Minibinder against a Pentapetalae Hsp70: going through the mutations one variant at a time

The binder sits on a mixed surface of the target. Part of it is a sheet whose strands offer small and greasy side chains, part is a helix lined with alanines, and charged residues are scattered around the edges. The target is heat shock protein 70 from Pentapetalae, an ATP-driven chaperone; the chain used here may be only one domain of it. All the structures and binding outcomes below were computed by models; nothing was measured.

Target sequence: MSGKGEGPAIGIDLGTTYSCVGVWQHDRVEIIANDQGNRTTPSYVAFTDTERLIGDAAKNQVAMNPTNTVFDAKRLIGRRFSDPSVQSDMKHWPFKVVPGAGDKPMIVVNYKGEEKQFSAEEISSMVLIKMKEIAEAYLGITIKNAVVTVPAYFNDSQRQATKDAGVISGLNVMRIINEPTAAAIAYGLDKKAASVGEKNVLIFDLGGGTFDVSLLTIEEAFSR
Starting binder, 63 residues: MSIYEILKEELKGLSPVEARAALGAIVAYYIKNSDDDDYEDFRAVKDFLDELEREVEKEIRKR

Computed backbone of the complex, before any changes:
């Protein structure tokens, strides 16, 4: 711990198949490309005889290593093994899922010659570590704090398991927020920006700072 | 419910640091979902957000 503390907090969209990370820099959001130049990173973790792969590298070798390449952890996180959706999804996965303590779904892989079991939040933590590393490479500093999106329909167990993935990853997940819906986006596109007067009032109502201006401008453009 | 109302609810009570990270996560979500399933809707939103960020940048520089 350097004593100077904290760089900016990052925003992570932890998706079922792909994840994406953004950071506020130079008065706007920057979406950070991974080491392959991609703005999205597969939510994939692969276990081999010698190493663990996360992201593009994991997905790129899935055809040669299907039973030990894990994806769709977001479909398991916070659920019970006996959940009908889990039982249905298992029919389509090449990796093995078994019940653990408390009916928790556990993913079974071979890693460095040993059989290992991982919870969904452990797999998701590895994806979060990769997203953290992507942001750190771009920023040149250590990142400790993040905000993570989840679907609005996630229940308390699913939200807690997502926070647990953060704890395991070493990120401080400051907040879990809901993913915006496509319907809300489409509704906002029908609105026009308000007058200059309304823009100035909204800036004062929310306080000062660059963030407050950005939020007000988004509000003005999408609301009406 | 408007996108503004959704964003306002999600950002309510957050510190400036938390709110900036939250906005980052929301834009990341939009970018990830800009590929072809509902592409025209997401493309329009993306173009709008890009324009909005430029307008905010201009407004800040006037101060």
């Amino acid at each position: 711990m350097s004593g100077k503390g904290e760089g900016p907090a990052i925003g992570i969209d932890l998706g079922t198949t792909y994840s994406c990370v953004g950071v506020w820099q130079h008065d706007r959001v920057e979406i950070i490309a991974n080491d392959q130049g991609n703005r999205t990173t597969p939510s994939y973790v692969a276990f081999t005889d010698t190493e663990r792969l996360i992201g593009d590298a994991a997905k790129n070798q899935v055809a040669m290593n299907p039973t030990n390449t894990v994806f769709d952890a977001k479909r398991l996180i916070g659920r019970r093994f006996s959940d009908p959706s889990v039982q249905s999804d298992m029919k389509h996965w090449p990796f093995k899922v078994v019940p653990g303590a408390g009916d928790k779904p556990m993913i079974v892989v071979n890693y460095k010659g040993e059989e290992k079991q991982f919870s969904a939040e452990e797999i998701s933590s590895m994806v979060l570590i990769k997203m953290k590393e992507i942001a750190e490479a771009y920023l040149g500093i250590t990142i400790k704090n993040a905000v993570v999106t989840v679907p609005a329909y996630f229940n308390d167990s699913q939200r807690q398991a997502t926070k647990d993935a953060g704890v395991i990853s070493g990120l401080n997940v400051m907040r879990i927020i809901n993913e915006p819906t496509a319907a809300a986006i489409a509704y906002g596109l029908d609105k026009k920006a308000a007058s200059v007067g309304e823009k100035n009032v909204l800036i004062f109502d929310l306080g000062g700072g660059t963030f407050d201006v950005s939020l007000l401008t988004i509000e003005e453009a999408f609301s009406r | 419910m408007s996108i503004y109302e959704i964003l306002k609810e999600e950002l309510k009570g957050l510190s400036p640091v938390e709110a900036r990270a939250a906005l980052g996560a929301i834009v990341a979500y939009y970018i990830k979902n800009s590929d072809d399933d509902d592409y025209e809707d997401f493309r329009a939103v993306k173009d709008f957000l890009d324009e909005l960020e430029r307008e905010v940048e201009k407004e800040i520089r006037k101060r």

On the target, the sheet part includes I10 to D13, Y18 to W24, R28 to I31, V147 and T149. The helix part runs from E179 to L189, with R175 and I177 on a strand nearby. The binder is three helices. Helix 2 lay along the sheet, with A21, A25 and A28 close against it and E18 in a salt bridge with the target's R175. Helix 1 faced the target's helix, and helix 3 covered the outer edge. Each variant below was built on the incumbent, meaning the best design so far.

1. The first variant was I3P+Y29T+K32N+D50S. In the starting binder, I3 packed on the target's A184 and F222, Y29 on D13, E179 and P180, and K32 formed a salt bridge with D13. D50 touched nothing steadily. The interface with the target after these mutations was plausibly more stable, so the variant became the incumbent. In the shifted pose, N32 hydrogen-bonded to the target's D13 and to the backbone of Y18, while T29 hydrogen-bonded to T149. P3 made only slight contact. The likely reason is that two compact polar side chains suited this polar patch, but four mutations came together and none can be credited alone.

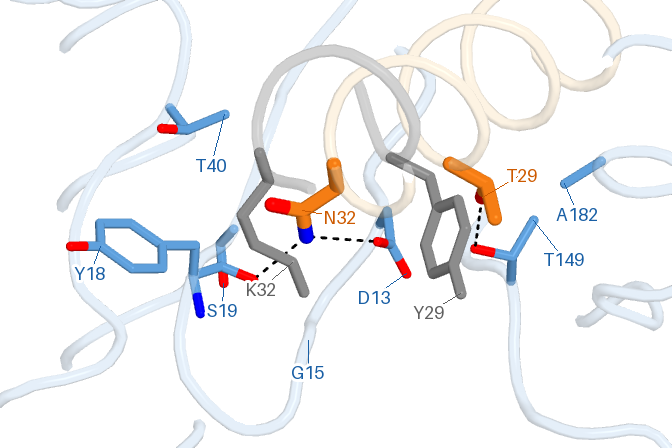
Close-up of K32N and Y29T, with the old side chains in gray, the new ones in orange and target residues D13, G15, Y18, S19, T40, T149 and A182 in blue. The close-ups each come from a single predicted structure, whose polar contacts are dashed; the text goes by what most predictions agree on, which may be fewer bonds.

2. Next came A21Y+N32S. A21 packed on the target's A9 and V147, and N32 held the hydrogen bonds to D13 and the Y18 backbone. Variant A21Y+N32S -> predicted affinity loss, and a large one; the incumbent stayed. The model could not place this binder reliably, so there are no new contacts to read. Tyrosine is far bulkier than alanine and may not have fitted at 21, though N32S could have contributed.

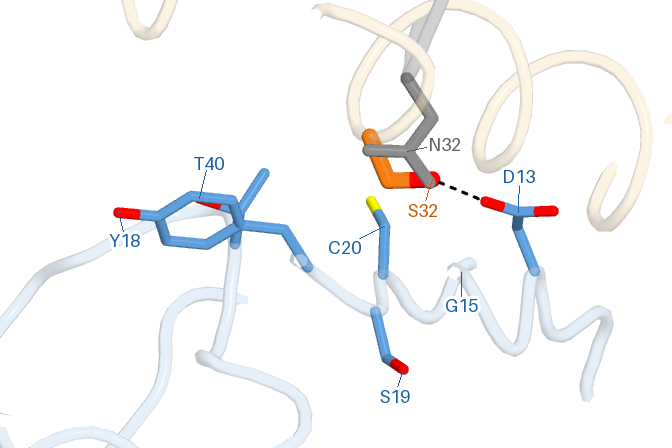
Close-up of N32S, with target residues D13, G15, Y18, S19, C20 and T40 drawn.

3. This variant was K8L+F48L. K8 had no steady contact, while F48 in helix 3 packed on the target's I185 and L189. Introducing the pair was predicted to leave binding to the target intact, and the incumbent was kept. The pose shifted, L8 still touched nothing, and L48 only grazed G188. Leucine is still greasy, which may be why the thinner contact cost so little.

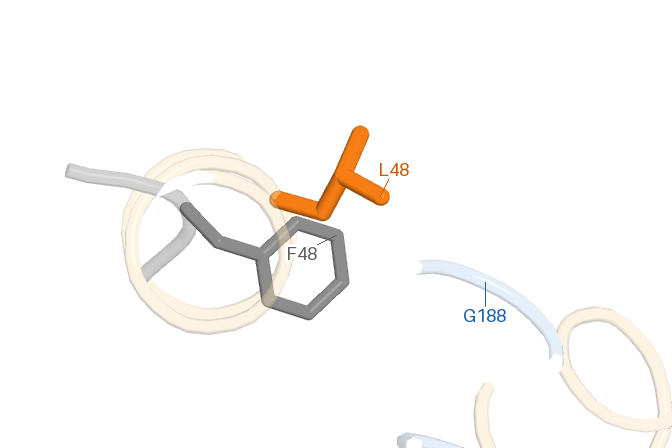
Close-up of F48L, with the old binder laid onto the new pose and target residue G188 drawn.

4. Here the mutations were K8D+L14M+A21K. K8 was again without a steady partner, L14 packed on the target's R175, and A21 on A9 and V147. From what the model says, the trio likely diminished binding, by a wide margin, and the incumbent stood. No trustworthy placement came out, so the contacts cannot explain the result. A long, charged lysine in place of A21, against small and greasy neighbors, is a plausible culprit but not an isolated one.

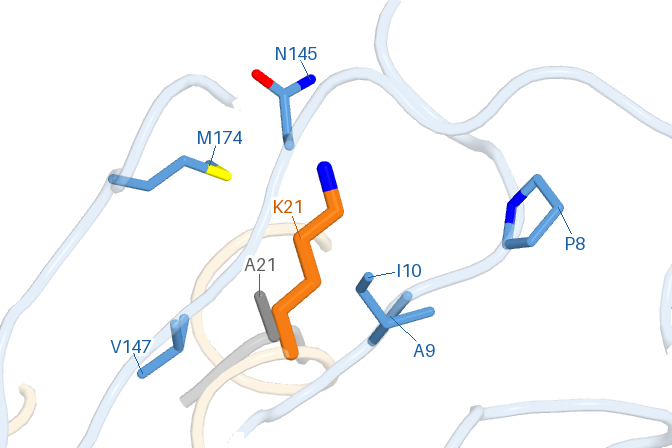
Close-up of A21K, with target residues P8, A9, I10, N145, V147 and M174 drawn.

5. The next variant, P3A+Y4K, changed the start of helix 1. P3 made slight contact with the target's A184 and Y187, and Y4 packed on L202. The binder with both mutations should bind the target about as avidly as the incumbent, which was retained. After a shift in pose, A3 lightly touched I185 and G188, and K4 touched nothing steadily. The binder's E10 lost its contacts with N178, while E53 gained a hydrogen bond to the backbone of V29. These changes may have roughly cancelled out.

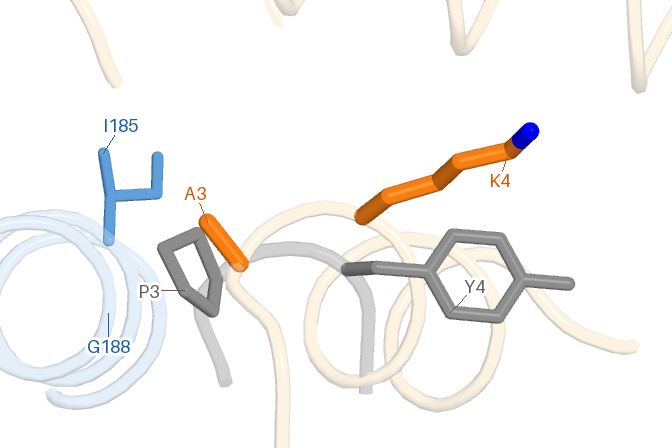
Close-up of P3A and Y4K, with the old binder laid onto the new pose and target residues I185 and G188 drawn.

6. I26Q+A28I altered the middle of helix 2. I26 packed on the target's I177 and I185, and A28 on C20 and V21. Upon these mutations, the complex with the target was predicted to form far less readily, so the incumbent stayed. There was again no dependable pose. Q26 put a polar group where a greasy one had been, and I28 added bulk in place of a small residue; either could have hurt, and the variant does not separate them.

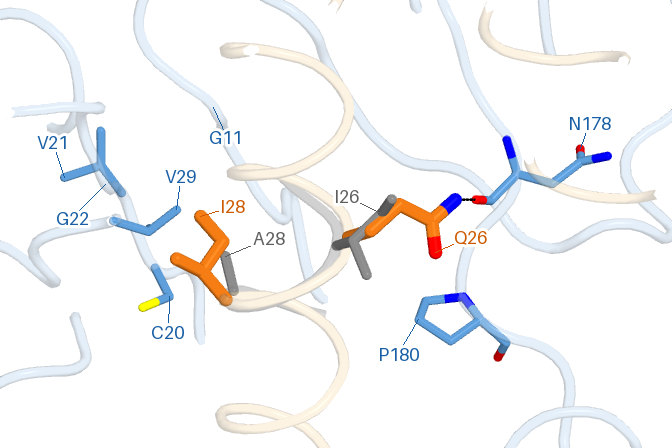
Close-up of A28I and I26Q, with target residues G11, C20, V21, G22, V29, N178 and P180 drawn.

7. Variant N33S+E53Y followed. N33 grazed the target's A182, and E53 in helix 3 packed on L206. The interface with the target after the two mutations was plausibly more stable, and this binder became the incumbent. Y53 now packed on the target's W24, S33 lightly touched L206, and the pose shifted enough for P3 and Y4 to pack on A184 and Y187. An aromatic ring meeting the target's tryptophan is the likeliest gain, though N33S came along with it.

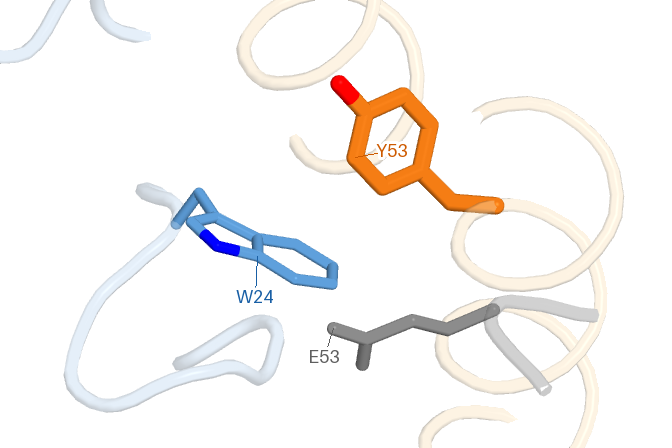
Close-up of E53Y, with the old binder laid onto the new pose and target residue W24 drawn.

8. Then came L14F+R20Q. L14 packed on the target's R175, and R20 on W24. Variant L14F+R20Q -> predicted affinity gain, and it was carried forward as the incumbent. F14 covered both R175 and I177, Q20 kept its contact with W24, and the backbone of the binder's G13 hydrogen-bonded to R175. The larger aromatic side chain probably helped by covering more of the target, but the share due to R20Q is unknown.

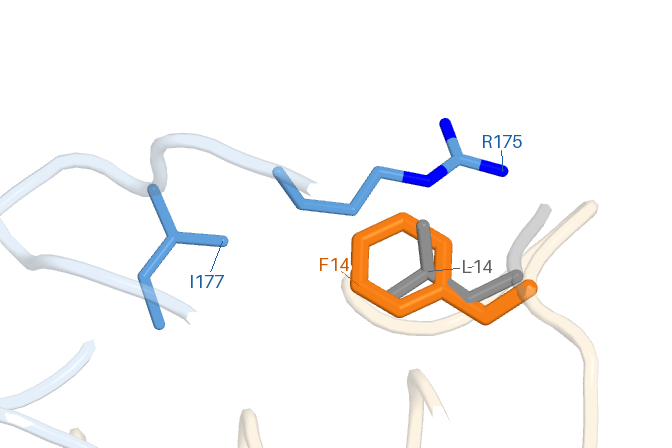
Close-up of L14F, with target residues R175 and I177 drawn.

9. The mutations this time were V27T+R43E. V27 packed on the target's V29 and I31, while R43 had no steady contact. Introducing them was predicted to raise binding to the target, and the variant became the incumbent. T27 held the same two contacts, and E43 formed a salt bridge with the target's R28. Swapping a positive charge for a negative one near a target arginine is the simplest explanation, with V27T apparently tolerated.

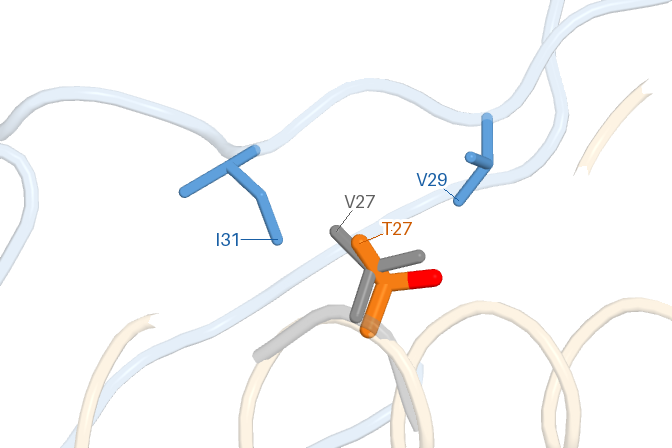
Close-up of V27T, with target residues V29 and I31 drawn.

10. P16K+E18K+A25T+Y53L was a broader change. P16 touched nothing steadily, E18 had its salt bridge with the target's R175, A25 packed on G11 and V147, and Y53 on W24. From what the model says, the set likely diminished binding severely, and the incumbent was kept. T25 actually gained contacts, including hydrogen bonds to the backbone of I12 and V147, and L53 still reached W24. K18, however, placed a positive charge beside R175 and lost the salt bridge, which probably accounts for part of the drop.

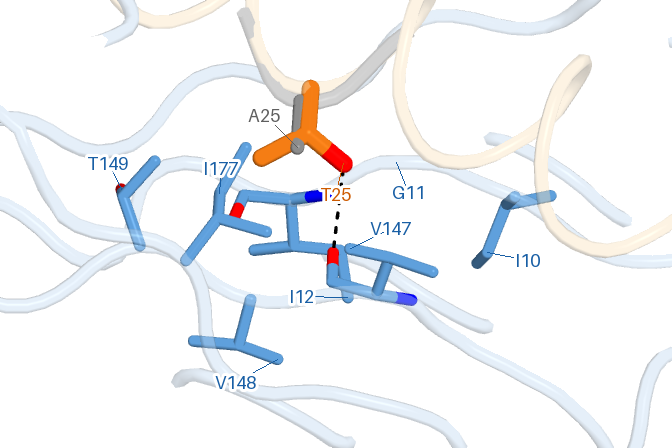
Close-up of A25T, with target residues I10, G11, I12, V147, V148, T149 and I177 drawn.

11. Next was I6F+L7Q+L23R+S50A. I6 and L7 packed on the target's I185, L23 on W24 and V29, and S50 on W24 and R28 with a hydrogen bond to the backbone of V29. The binder with these mutations should bind the target far less avidly than the incumbent, which stayed in place. The pose was a different one: F6 moved to P180 and A183, R23 kept only W24, and Q7 and A50 had no steady contact. Losing greasy contacts and a hydrogen bond at once fits the result, without singling out a mutation.

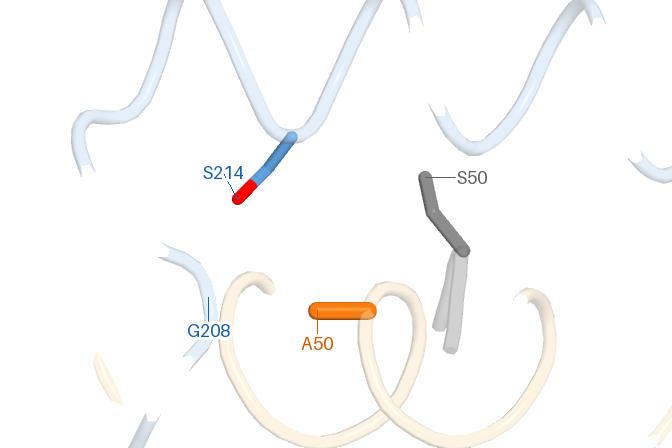
Close-up of S50A, with the old binder laid onto the new pose and target residues G208 and S214 drawn.

12. L7V+A25Q+A28L+F48L came next. L7 packed on the target's I185, A25 on G11 and V147, A28 on C20 and V21, and F48 on L189, I218 and F222. Upon this combination, the complex with the target was predicted to form much less readily, and the incumbent held. No reliable pose was found. Larger side chains replaced two alanines facing the sheet, so crowding is a reasonable guess; F48L had cost little when paired with K8L.

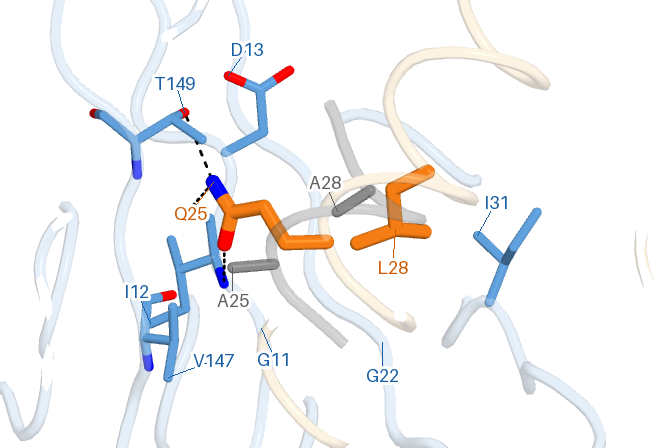
Close-up of A25Q and A28L, with target residues G11, I12, D13, G22, I31, V147 and T149 drawn.

13. This variant was E18F+A21N. E18 held its salt bridge with the target's R175, and A21 packed on A9 and V147. The interface with the target after E18F+A21N was plausibly much less stable, so the incumbent was unchanged. F18 still packed on R175 and M174 and added V147, but the salt bridge was gone. N21 kept only A9, and in the shifted pose the binder's E10 lost its hydrogen bond to T181. Trading a charge pair for greasy contact probably did not pay here, though A21N may share the blame.

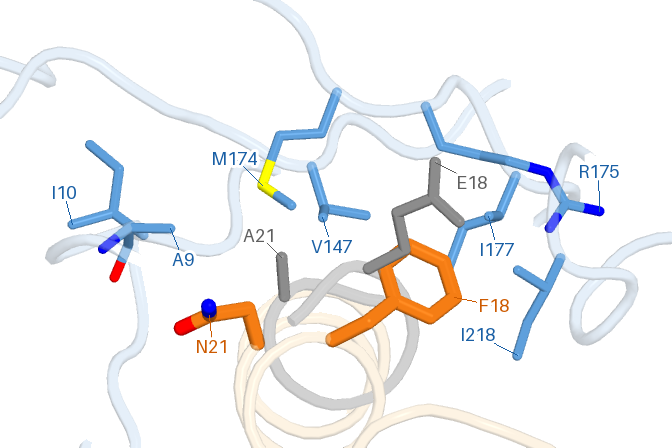
Close-up of E18F and A21N, with target residues A9, I10, V147, M174, R175, I177 and I218 drawn.

14. V17A+E55D made two side chains smaller. V17 lightly touched the target's A9 and M174, and E55 packed on F222. Variant V17A+E55D -> predicted affinity loss, clear but not drastic, and the incumbent remained. A17 kept the same light touches, while D55 no longer made steady contact. The pose shifted and brought the binder's E10 near the target's D205, where two negative charges should repel each other, a likely part of the cost.

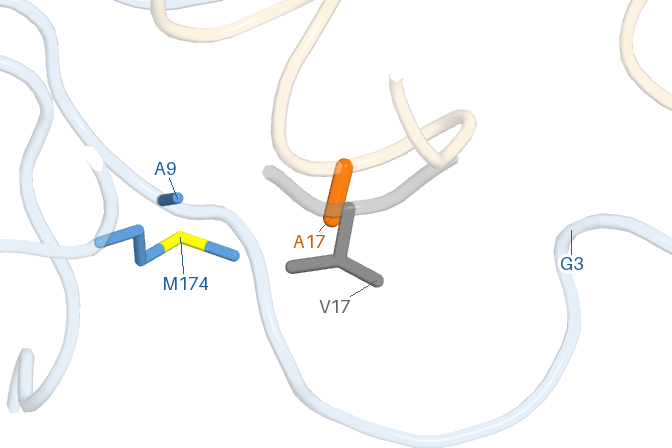
Close-up of V17A, with target residues G3, A9 and M174 drawn.

15. S34V+F42Q was next. S34 had no steady contact, and F42 in helix 3 packed on the target's R39. Introducing both was predicted to leave binding to the target intact, so the incumbent was not replaced. Q42 hydrogen-bonded to R39 and V34 touched nothing. Elsewhere, the binder's R54 lost its salt bridge with D27, which may have offset the new hydrogen bond.

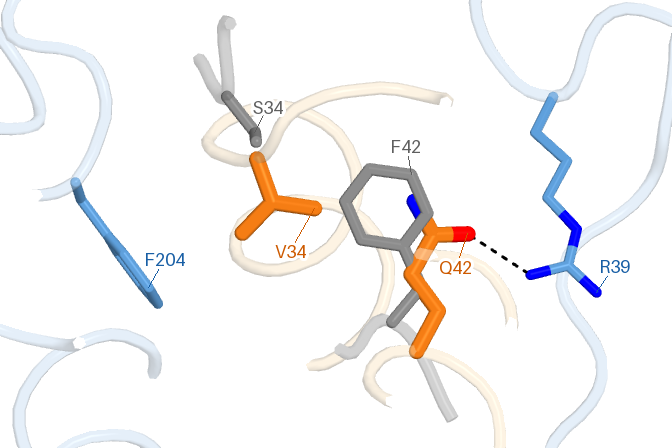
Close-up of F42Q and S34V, with target residues R39 and F204 drawn.

16. F42Q returned in S2T+P16V+F42Q. Neither S2 nor P16 had a steady contact, and F42 packed on the target's R39 as before. From what the model says, this combination likely enhanced binding, and it became the incumbent. Q42 again hydrogen-bonded to R39, and E43 moved its salt bridge from R28 to R39, while T2 and V16 touched nothing. The contacts do not really explain the gain, since the same F42Q made no difference alongside S34V.

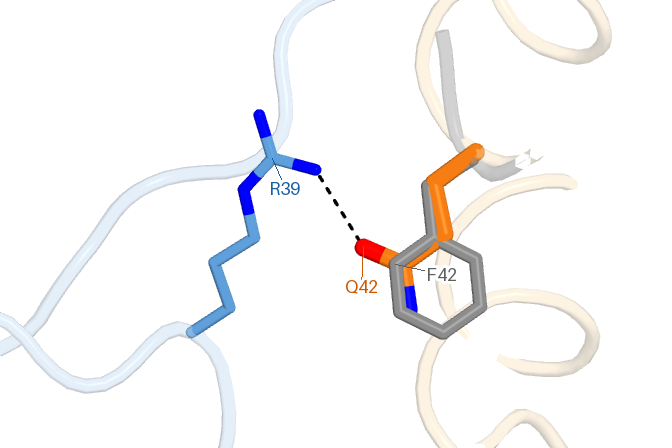
Close-up of F42Q, with target residue R39 drawn.

17. A22G+G24A+Y30L worked along helix 2. A22 lightly touched the target's V147 and I177, G24 brushed several sheet residues including G22 and V23, and Y30 packed on A186. The binder with these mutations should bind the target as avidly as the incumbent, which was kept. G22 on the binder made the same light contacts, A24 packed on the target's G22 and V23, and L30 packed on A182 and A186. All three changes kept small or greasy surfaces in place, which fits the lack of effect.

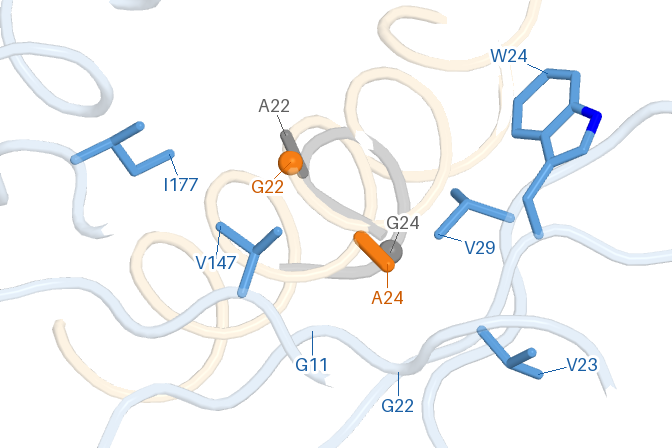
Close-up of G24A and A22G, with target residues G11, G22, V23, W24, V29, V147 and I177 drawn.

18. The mutations here were L23V+T29A+R54I. L23 packed on the target's W24, T29 packed on D13, E179 and A182 with a hydrogen bond to T149, and R54 packed on W24 and D27 with a hydrogen bond to the backbone of D27. Upon these mutations, the complex with the target was predicted to form as readily as before, and the incumbent stayed. V23 reached W24 and V29, A29 kept only D13, and I54 kept only W24. The lost hydrogen bonds suggest a penalty that the prediction did not show; the contacts do not say why.

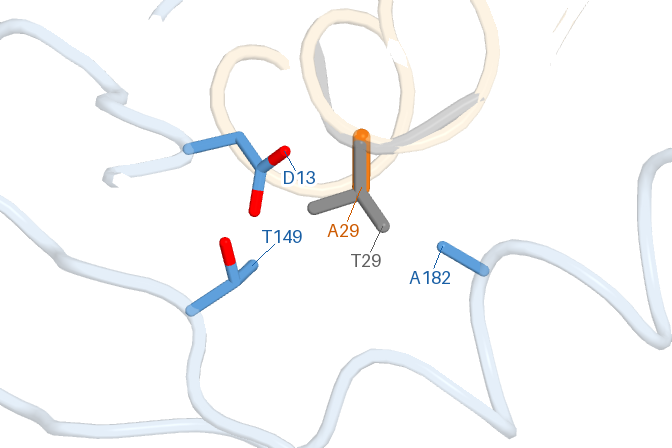
Close-up of T29A, with the old binder laid onto the new pose and target residues D13, T149 and A182 drawn.

The best design overall was therefore the S2T+P16V+F42Q variant, which also carried every mutation accepted before it. It was predicted to bind far better than the starting binder.

Final binder: MTPYEILKEELKGFSVVEAQAALGAITATYINSSDDDDYEDQEAVKDFLSELYREVEKEIRKR

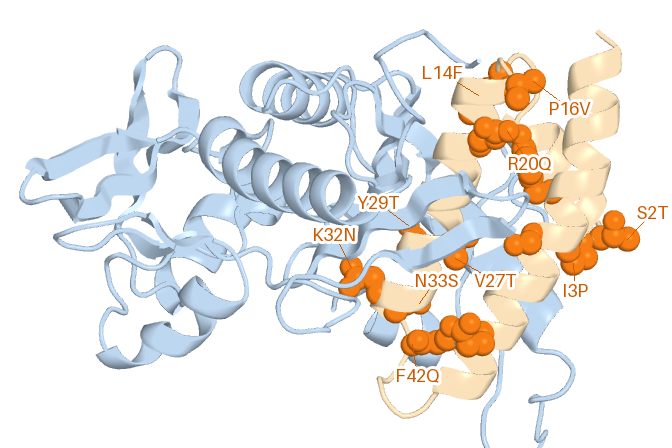
The whole final complex, with the target in pale blue, the binder in pale orange, and the side chains that differ from the start shown as orange spheres.

What this target wants from a binder, as far as the predictions go, is a close-fitting helix 2. They favor alanine at 21, 25 and 28, against the target's A9, G11, V147, C20 and V21. Every larger replacement tried at those positions came with a large predicted loss, although always alongside other mutations. I26 should probably stay greasy. At 27, threonine served at least as well as valine in the company it kept.

Charge matters around the rim. The predictions favor a glutamate at 18 to pair with the target's R175, since both lysine and phenylalanine there went with large losses. A glutamate at 43 can pair with R28 or R39, and Q42 can hydrogen-bond to R39, though its own value is unsettled. Asparagine at 32 suits D13 and the Y18 backbone; serine there went with a large loss, but only together with A21Y.

For greasy contacts, the predictions favor phenylalanine at 14 over R175 and I177, a tyrosine at 53 against W24, and I6 and L7 against I185. Positions 3, 4, 22, 24 and 30 looked forgiving of the changes tried. The things to avoid are bulk where helix 2 meets the sheet, positive charge beside R175, and polar side chains where helix 1 and I26 meet greasy residues. Most of these lessons come from mutations made together, so single changes would be the natural way to test them.